Student: The target is a bacterial DUF6575 domain-containing protein: MQEIVGYPLDNFSLNLRDIVDLIYFEGPLLTLFENEYGDSYLYYWCDVDEQCNRWLVFRVTRKTLRFYVTQKLSLRELIVNPVDGFLYSIELDDELQCQRCCLIQPPNLPPKYIPAVDSYYDFSKLDPEETEAKGLLLEKIWDEKHELSDLLTKLFDKPPLEMIDEPSLA

The starting nanobody, numbered sequentially, is: EVQLVESGGGLVQPGGSLRLSCVGSGRSLSNYLLGWYRQAPGQEPEFLARITPSDSTKYADSVKGRFTISRDLAKSTVYLQMDYLKPEDTAVYYCNAFDMGSGDDAWGQGTQVTVSS

The two are predicted to dock like this:
């Protein structure tokens, strides 16, 4: 794996539970988590070796998550400008035990871990049969004000999700 | 949007070698999770190998030690070097590019590999 230069931590202490996989390819690649206080975090899978998977973990607000889901912000923008000014880099083994954890500031991220400038999320690619997942995501990004109607218009004016997450010969 | 074209398949004797190529166009491959899969008639698709933007690799147990994935970004190409080929390696081989940032993917059309005496 690429070497990461950051401030080492003894363990990963965020007590998080998974909410929804936003990007999935033979396993979760970008997953929304929440702590016991309702703060949201994204887990972004960025690398793997023989023993561990490396995840970049960073906090998102309701507003920044909504901007990501509605394509006002790219994943690149979330990672290079995280709300707390840093990310966690964690390496998890097959038993999900953290083998290495550090804090890293975006200028110190290896360029190979930074998403493309056009890394916009496509909500229509969530599995159409995952109605619960879509509802959970909507709940996390919804502002109780007038934004619900704007959000629904933006998300549902797109074509229905096509089934493109399985390999096909066509 | 990236488009992928595989080449390099063909007929080879058991114990032989082939090198498959997959050329991408439309976008740089630098931010893609790149992989090779195969499907034999009447069977489910099988993952073979994956290479990350950082050049980390993962292989299916069935091909470890025999197959090697690599990429050349200057040529916009991902390779599968296949050594010590067996009749059970006979299949259509596909490359895949998955954009880790957007969740978009692309598949090639496939190239036939036949291992037979």
């Amino acid at each position: 794996m690429q070497e990461i230069v950051g401030y080492p931590l003894d363990n990963f202490s965020l007590n998080l539970r998974d909410i929804v996989d936003l990007i999935y390819f033979e396993g979760p690649l970008l997953t929304l988590f929440e702590n016991e206080y309702g703060d949201s975090y994204l887990y972004y899978w960025c690398d793997v070796d023989e023993q561990c998977n490396r995840w970049l973990v960073f906090r998102v607000t309701r507003k920044t998550l909504r901007f990501y889901v509605t394509q006002k912000l790219s994943l690149r923008e979330l990672i290079v400008n995280p709300v707390d000014g840093f990310l966690y880099s964690i390496e998890l083994d097959d038993e999900l035990q953290c083998q290495r954890c550090c804090l890293i500031q975006p200028p110190n991220l290896p360029p190979k871990y930074i998403p493309a400038v056009d890394s916009y999320y496509d909500f229509s690619k969530l599995d159409p049969e995952e109605t619960e997942a879509k509802g959970l995501l909507l709940e996390k990004i919804w502002d109780e004000k007038h934004e619900l109607s704007d959000l629904l218009t933006k998300l549902f004016d797109k074509p229905p999700l096509e089934m493109i997450d399985e390999p096909s010969l066509a | 949007e990236v488009q992928l074209v595989e080449s390099g398949g063909g007929l080879v004797q058991p114990g032989g070698s082939l090198r498959l190529s997959c050329v991408g166009s439309g976008r740089s491959l630098s931010n893609y999770l790149l992989g090779w899969y195969r499907q034999a008639p009447g069977q489910e698709p099988e993952f073979l190998a994956r290479i990350t933007p950082s050049d980390s690799t993962k292989y299916a147990d069935s091909v470890k030690g025999r197959f090697t994935i690599s990429r050349d970004l200057a040529k916009s190409t991902v390779y599968l070097q296949m050594d010590y080929l067996k009749p059970e390696d006979t299949a259509v081989y596909y490359c895949n590019a998955f954009d880790m940032g957007s969740g978009d993917d692309a598949w090639g059309q496939g190239t036939q590999v036949t291992v037979s005496s």

All structures and binding changes here are computed, not measured.

What does the nanobody mutation G101E do?

Tutor: G101, in CDR3, only grazes target residues including Y44, L75 and P115. The mutant badly underperforms in silico. It has no reliable pose, so contacts cannot explain why.

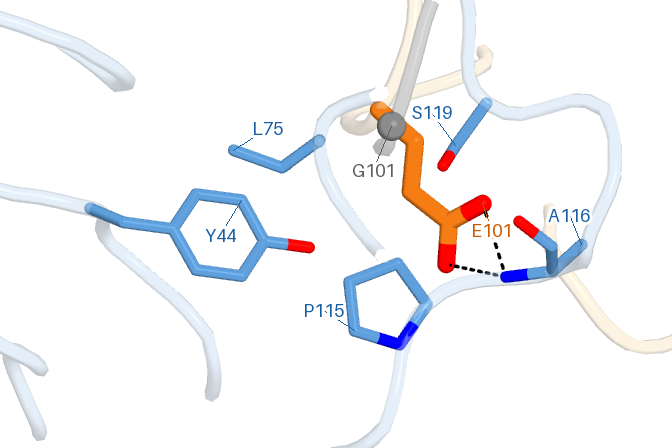
G101E near target Y44, L75 and P115, with the old side chain gray, the new orange and target residues blue. Only one of the repeated predictions is pictured each time, with dashes for its possible hydrogen bonds; only those that persist from model to model count as bonds in the text.

Student: And S54Y, in CDR2?

Tutor: S54 hydrogen-bonds to target D47 and rests against K112. Computed binding goes down. The pose is uncertain; tyrosine may be too bulky.

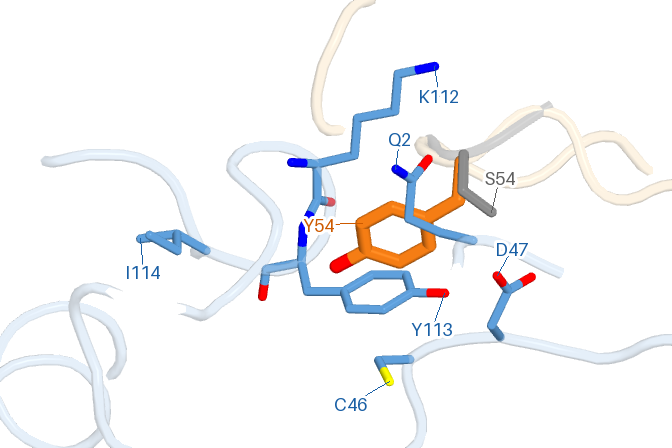
S54Y overlaid on the earlier pose, near target D47, K112 and Y113.

Student: What about T52F?

Tutor: T52, also in CDR2, hydrogen-bonds to target D47. The modelled interface improves, making this mutant the incumbent. Phenylalanine lies against target W45 and V48, and that hydrophobic contact apparently outweighs losing the bond and binder M100's contact with target C46.

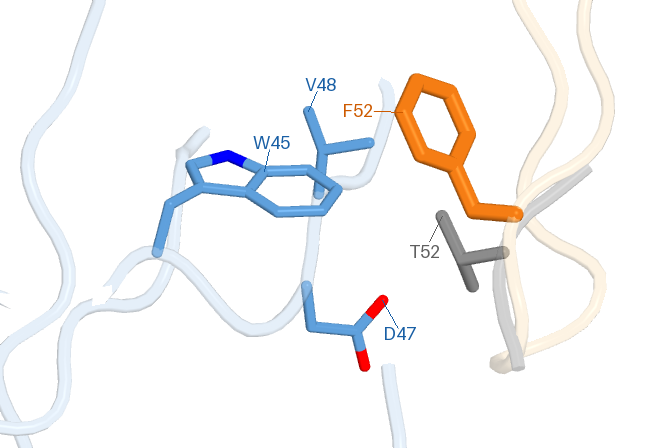
T52F with target W45, D47 and V48.

Student: Suppose that ring is swapped out, with F52I?

Tutor: F52 covers target W45 and V48. Isoleucine outperforms it in silico and is kept. It touches W45 and D47, while binder M100 gains target L29 and Y44, and binder G101 forms a backbone hydrogen bond with target Y121. A smaller hydrophobe may let CDR3 settle better.

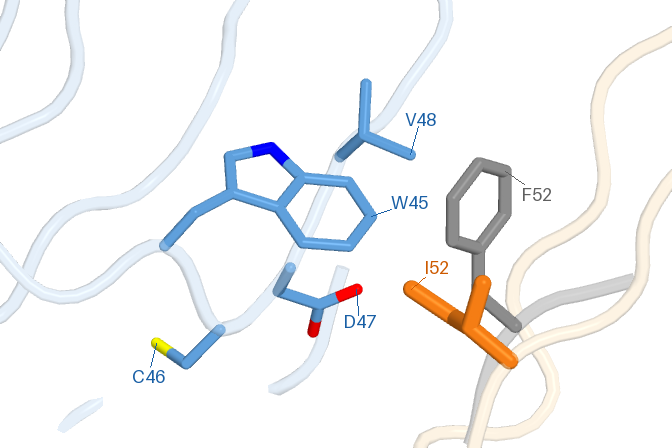
F52I with target W45, D47 and V48.

Student: How does S56N fare?

Tutor: S56, in CDR2, hydrogen-bonds to target D47 and the backbone of V48, and nestles against V48. Computed binding falls. Asparagine keeps the bonds but not the packing. Binder D104 gains a salt bridge to target K125, but the G101 bond and some packing elsewhere disappear, suggesting a disturbed fit.

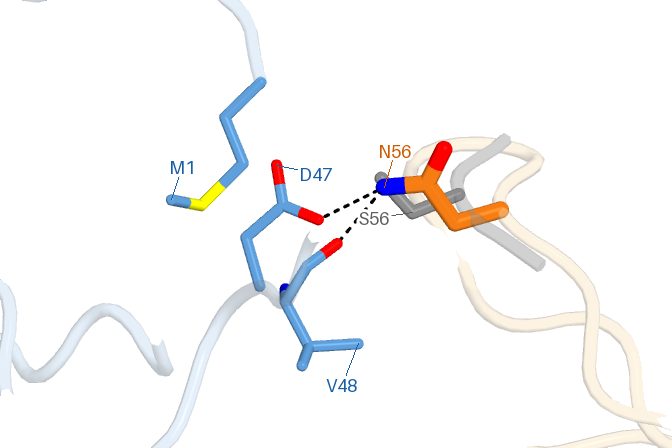
S56N with target D47 and V48.

Student: And S54W?

Tutor: The incumbent's S54 hydrogen-bonds to target D47. The modelled interface deteriorates sharply. Tryptophan spreads over target W45, C46, D47, K112 and Y113 and bonds to K112's backbone, but the D47 hydrogen bond goes, as does binder I52's contact there. Given the tyrosine result too, this site probably needs something small and polar.

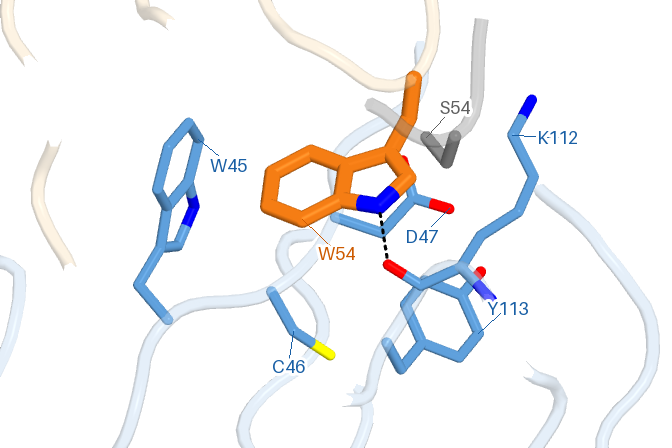
S54W with target W45, D47, K112 and Y113.

Student: What happens with F98P?

Tutor: F98, in CDR3, sits on the target's hydrophobic I23, F25 and L29. Computed binding plunges, and no dependable pose emerges. Proline removes the aromatic ring and constrains the backbone; either could matter.

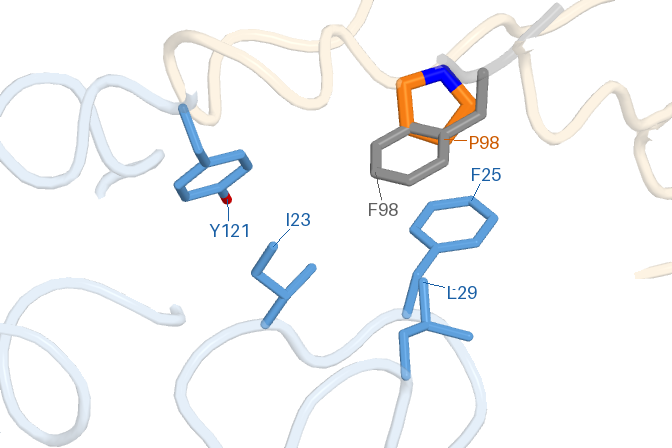
F98P with target I23, F25 and L29.

Student: And F98W?

Tutor: It replaces the same ring on target I23, F25 and L29, and underperforms by a wide margin in silico. Tryptophan retains only F25, the G101 bond is lost, and binder D99 nears the like-charged target D118. The patch seems sized for phenylalanine.

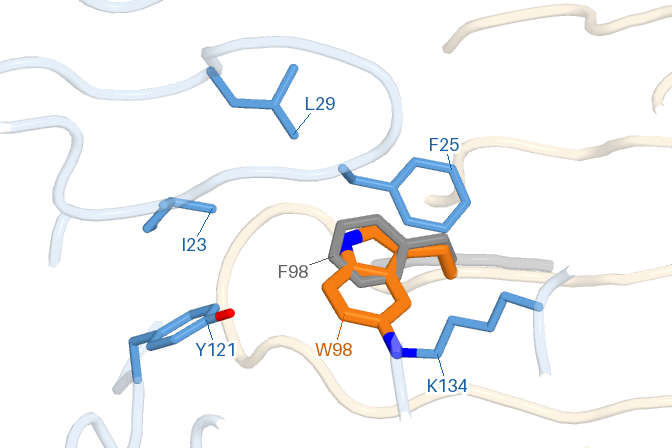
F98W with target I23, F25 and L29.

Student: What does S102D do?

Tutor: S102, in CDR3, brushes target Y120, Y121 and D122. The modelled interface deteriorates. Aspartate makes only glancing contacts, including target D118 and D122, so charge repulsion may contribute.

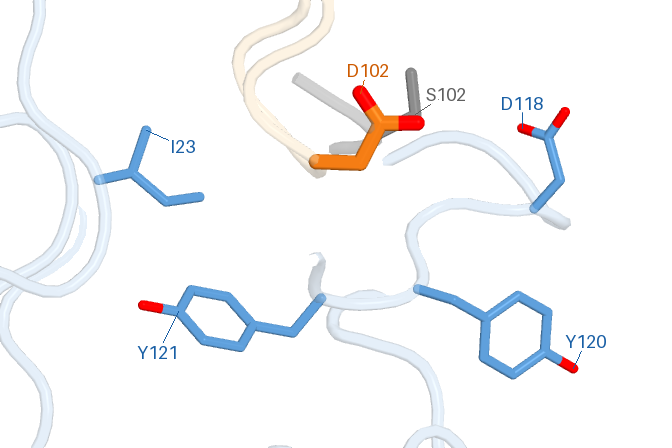
S102D with target D118, Y120 and Y121.

Student: How about G101F?

Tutor: G101 has its backbone bond to target Y121. Computed binding goes down. Phenylalanine keeps the bond and meets target Y44, L75, P115, A116 and S119, but binder R27 loses its salt bridge to target D118. Since glutamate also loses, any sizeable side chain may displace the loop.

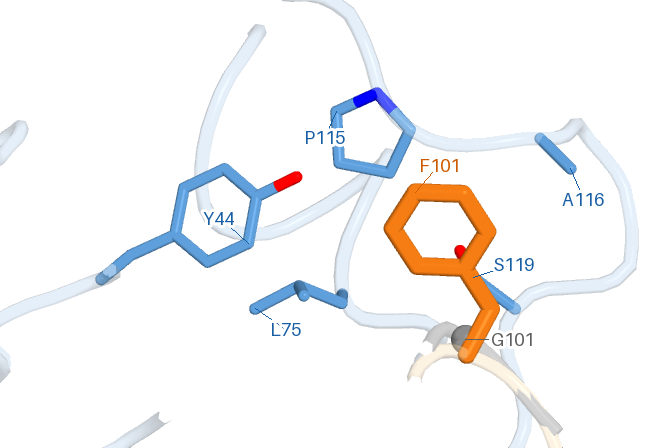
G101F with target Y44, L75 and P115.

Student: And D55F?

Tutor: D55, in CDR2, only skims target K112 in the incumbent, though they form a salt bridge in the starting design. The mutant heavily underperforms in silico. No trustworthy pose results, but a negative charge near that lysine may matter.

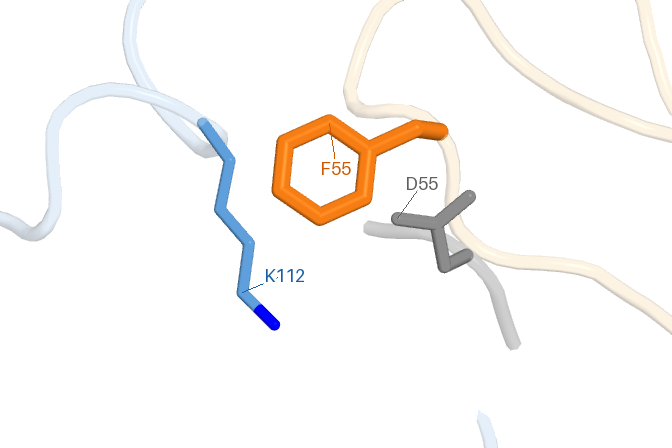
D55F with target K112.

Student: What about K58F?

Tutor: K58, in CDR2, has no stable contact with the target. Computed binding goes up, and this becomes the incumbent. Phenylalanine reaches target W45 and V48, while binder R50 gains contact with target F25. The ring probably buries hydrophobic surface that I52 leaves exposed.

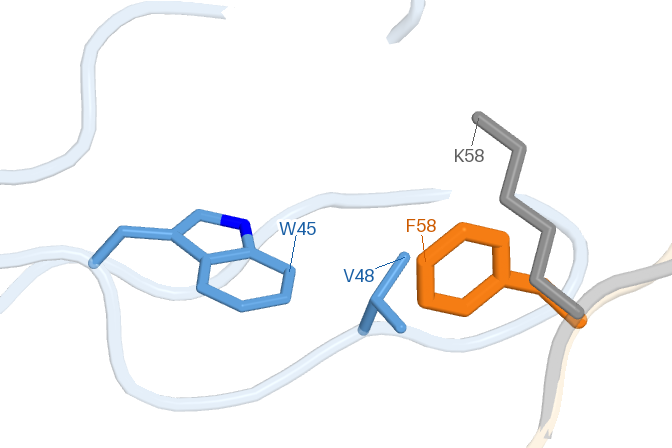
K58F with target W45 and V48.

Student: How does S102A fare?

Tutor: S102 now lightly touches target Y120, Y121, D122 and K125. The modelled interface deteriorates greatly. Alanine actually gains a backbone hydrogen bond to D122, so the contacts do not explain the drop.

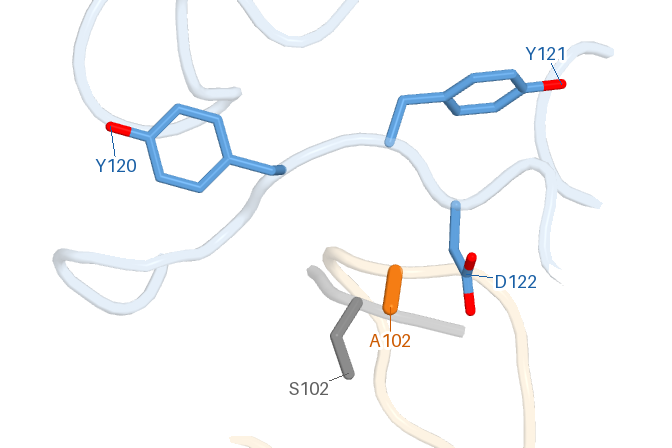
S102A with target Y120, Y121 and D122.

Student: And S102E?

Tutor: It replaces that same loosely engaged serine, and computed binding falls steeply. Glutamate merely grazes target Y120, D122 and K125. Binder D104 gains contact with K125, while binder S56 loses its bond to target V48. Charge cannot account for alanine's result, so perhaps serine supports the loop's shape.

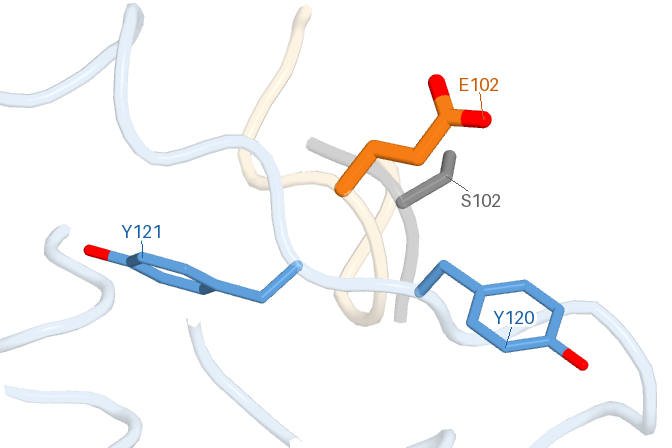
S102E with target Y120 and Y121.

Student: What does R27L do?

Tutor: R27, in CDR1, forms a salt bridge with target D118. In silico, the mutant underperforms severely. Leucine hardly reaches D118 and cannot pair with its charge, which likely explains the loss.

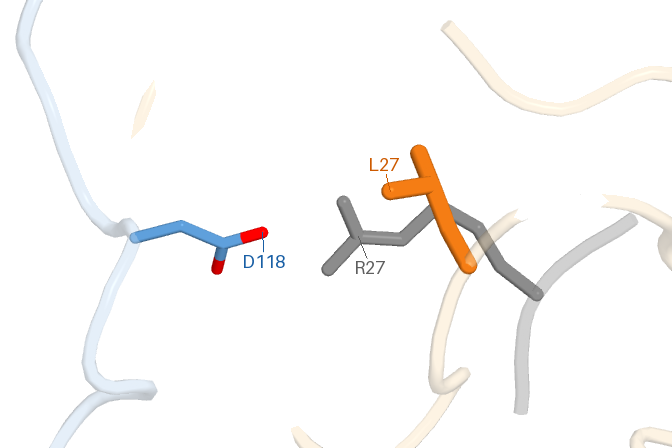
R27L with target D118.

Student: And M100F?

Tutor: M100, in CDR3, leans on target Y44 and W45. The modelled interface deteriorates. Phenylalanine touches target I23, L29, L30, Y44 and L75 but leaves W45; flexible methionine may follow this surface better.

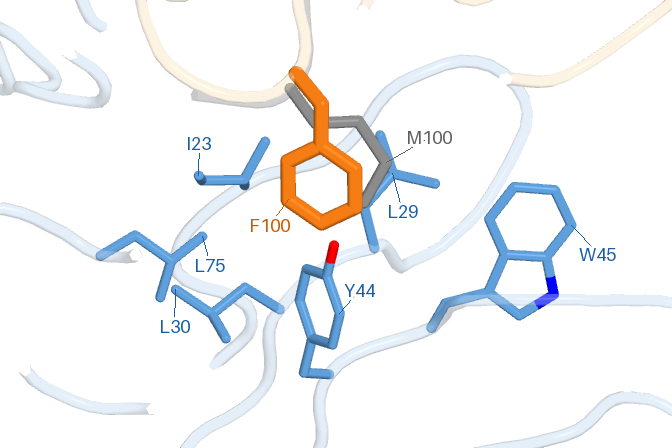
M100F with target L29, Y44, W45 and L75.

Student: Which design comes out best?

Tutor: The one carrying T52I/K58F, which far outperforms the start in silico and has a confidently predicted interface: EVQLVESGGGLVQPGGSLRLSCVGSGRSLSNYLLGWYRQAPGQEPEFLARIIPSDSTFYADSVKGRFTISRDLAKSTVYLQMDYLKPEDTAVYYCNAFDMGSGDDAWGQGTQVTVSS

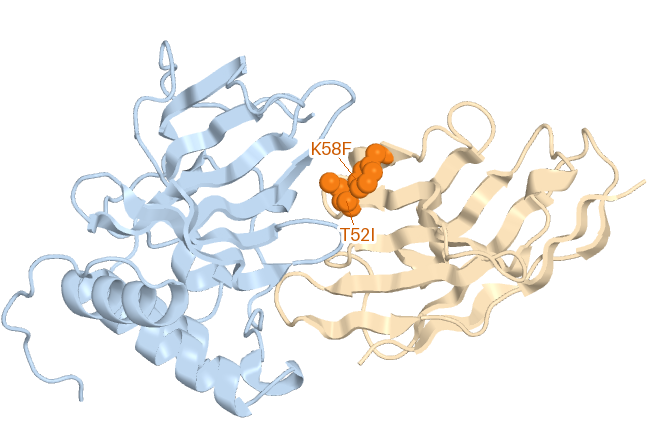
The final complex, target pale blue and binder pale orange, with changed side chains as orange spheres.

Student: What does this target want from a binder?

Tutor: The predictions favor hydrophobic cover for target W45 and V48, from isoleucine at binder position 52 and phenylalanine at 58. They also favor phenylalanine at 98 on target I23, F25 and L29, and methionine at 100 on target Y44 and W45.

Around that core, they favor serines at binder 54 and 56 bonding to target D47, and complementary charges: binder R27 with target D118, and binder D55 with target K112. Glycine at 101 and serine at 102 beat every replacement tried.

Avoid large rings at 54, 55 and 101, resizing 98, acids at 101 or 102, and removing those charge pairs. Extra contacts alone do not raise predicted binding, especially when they cost an existing hydrogen bond or salt bridge that the interface seems to rely on.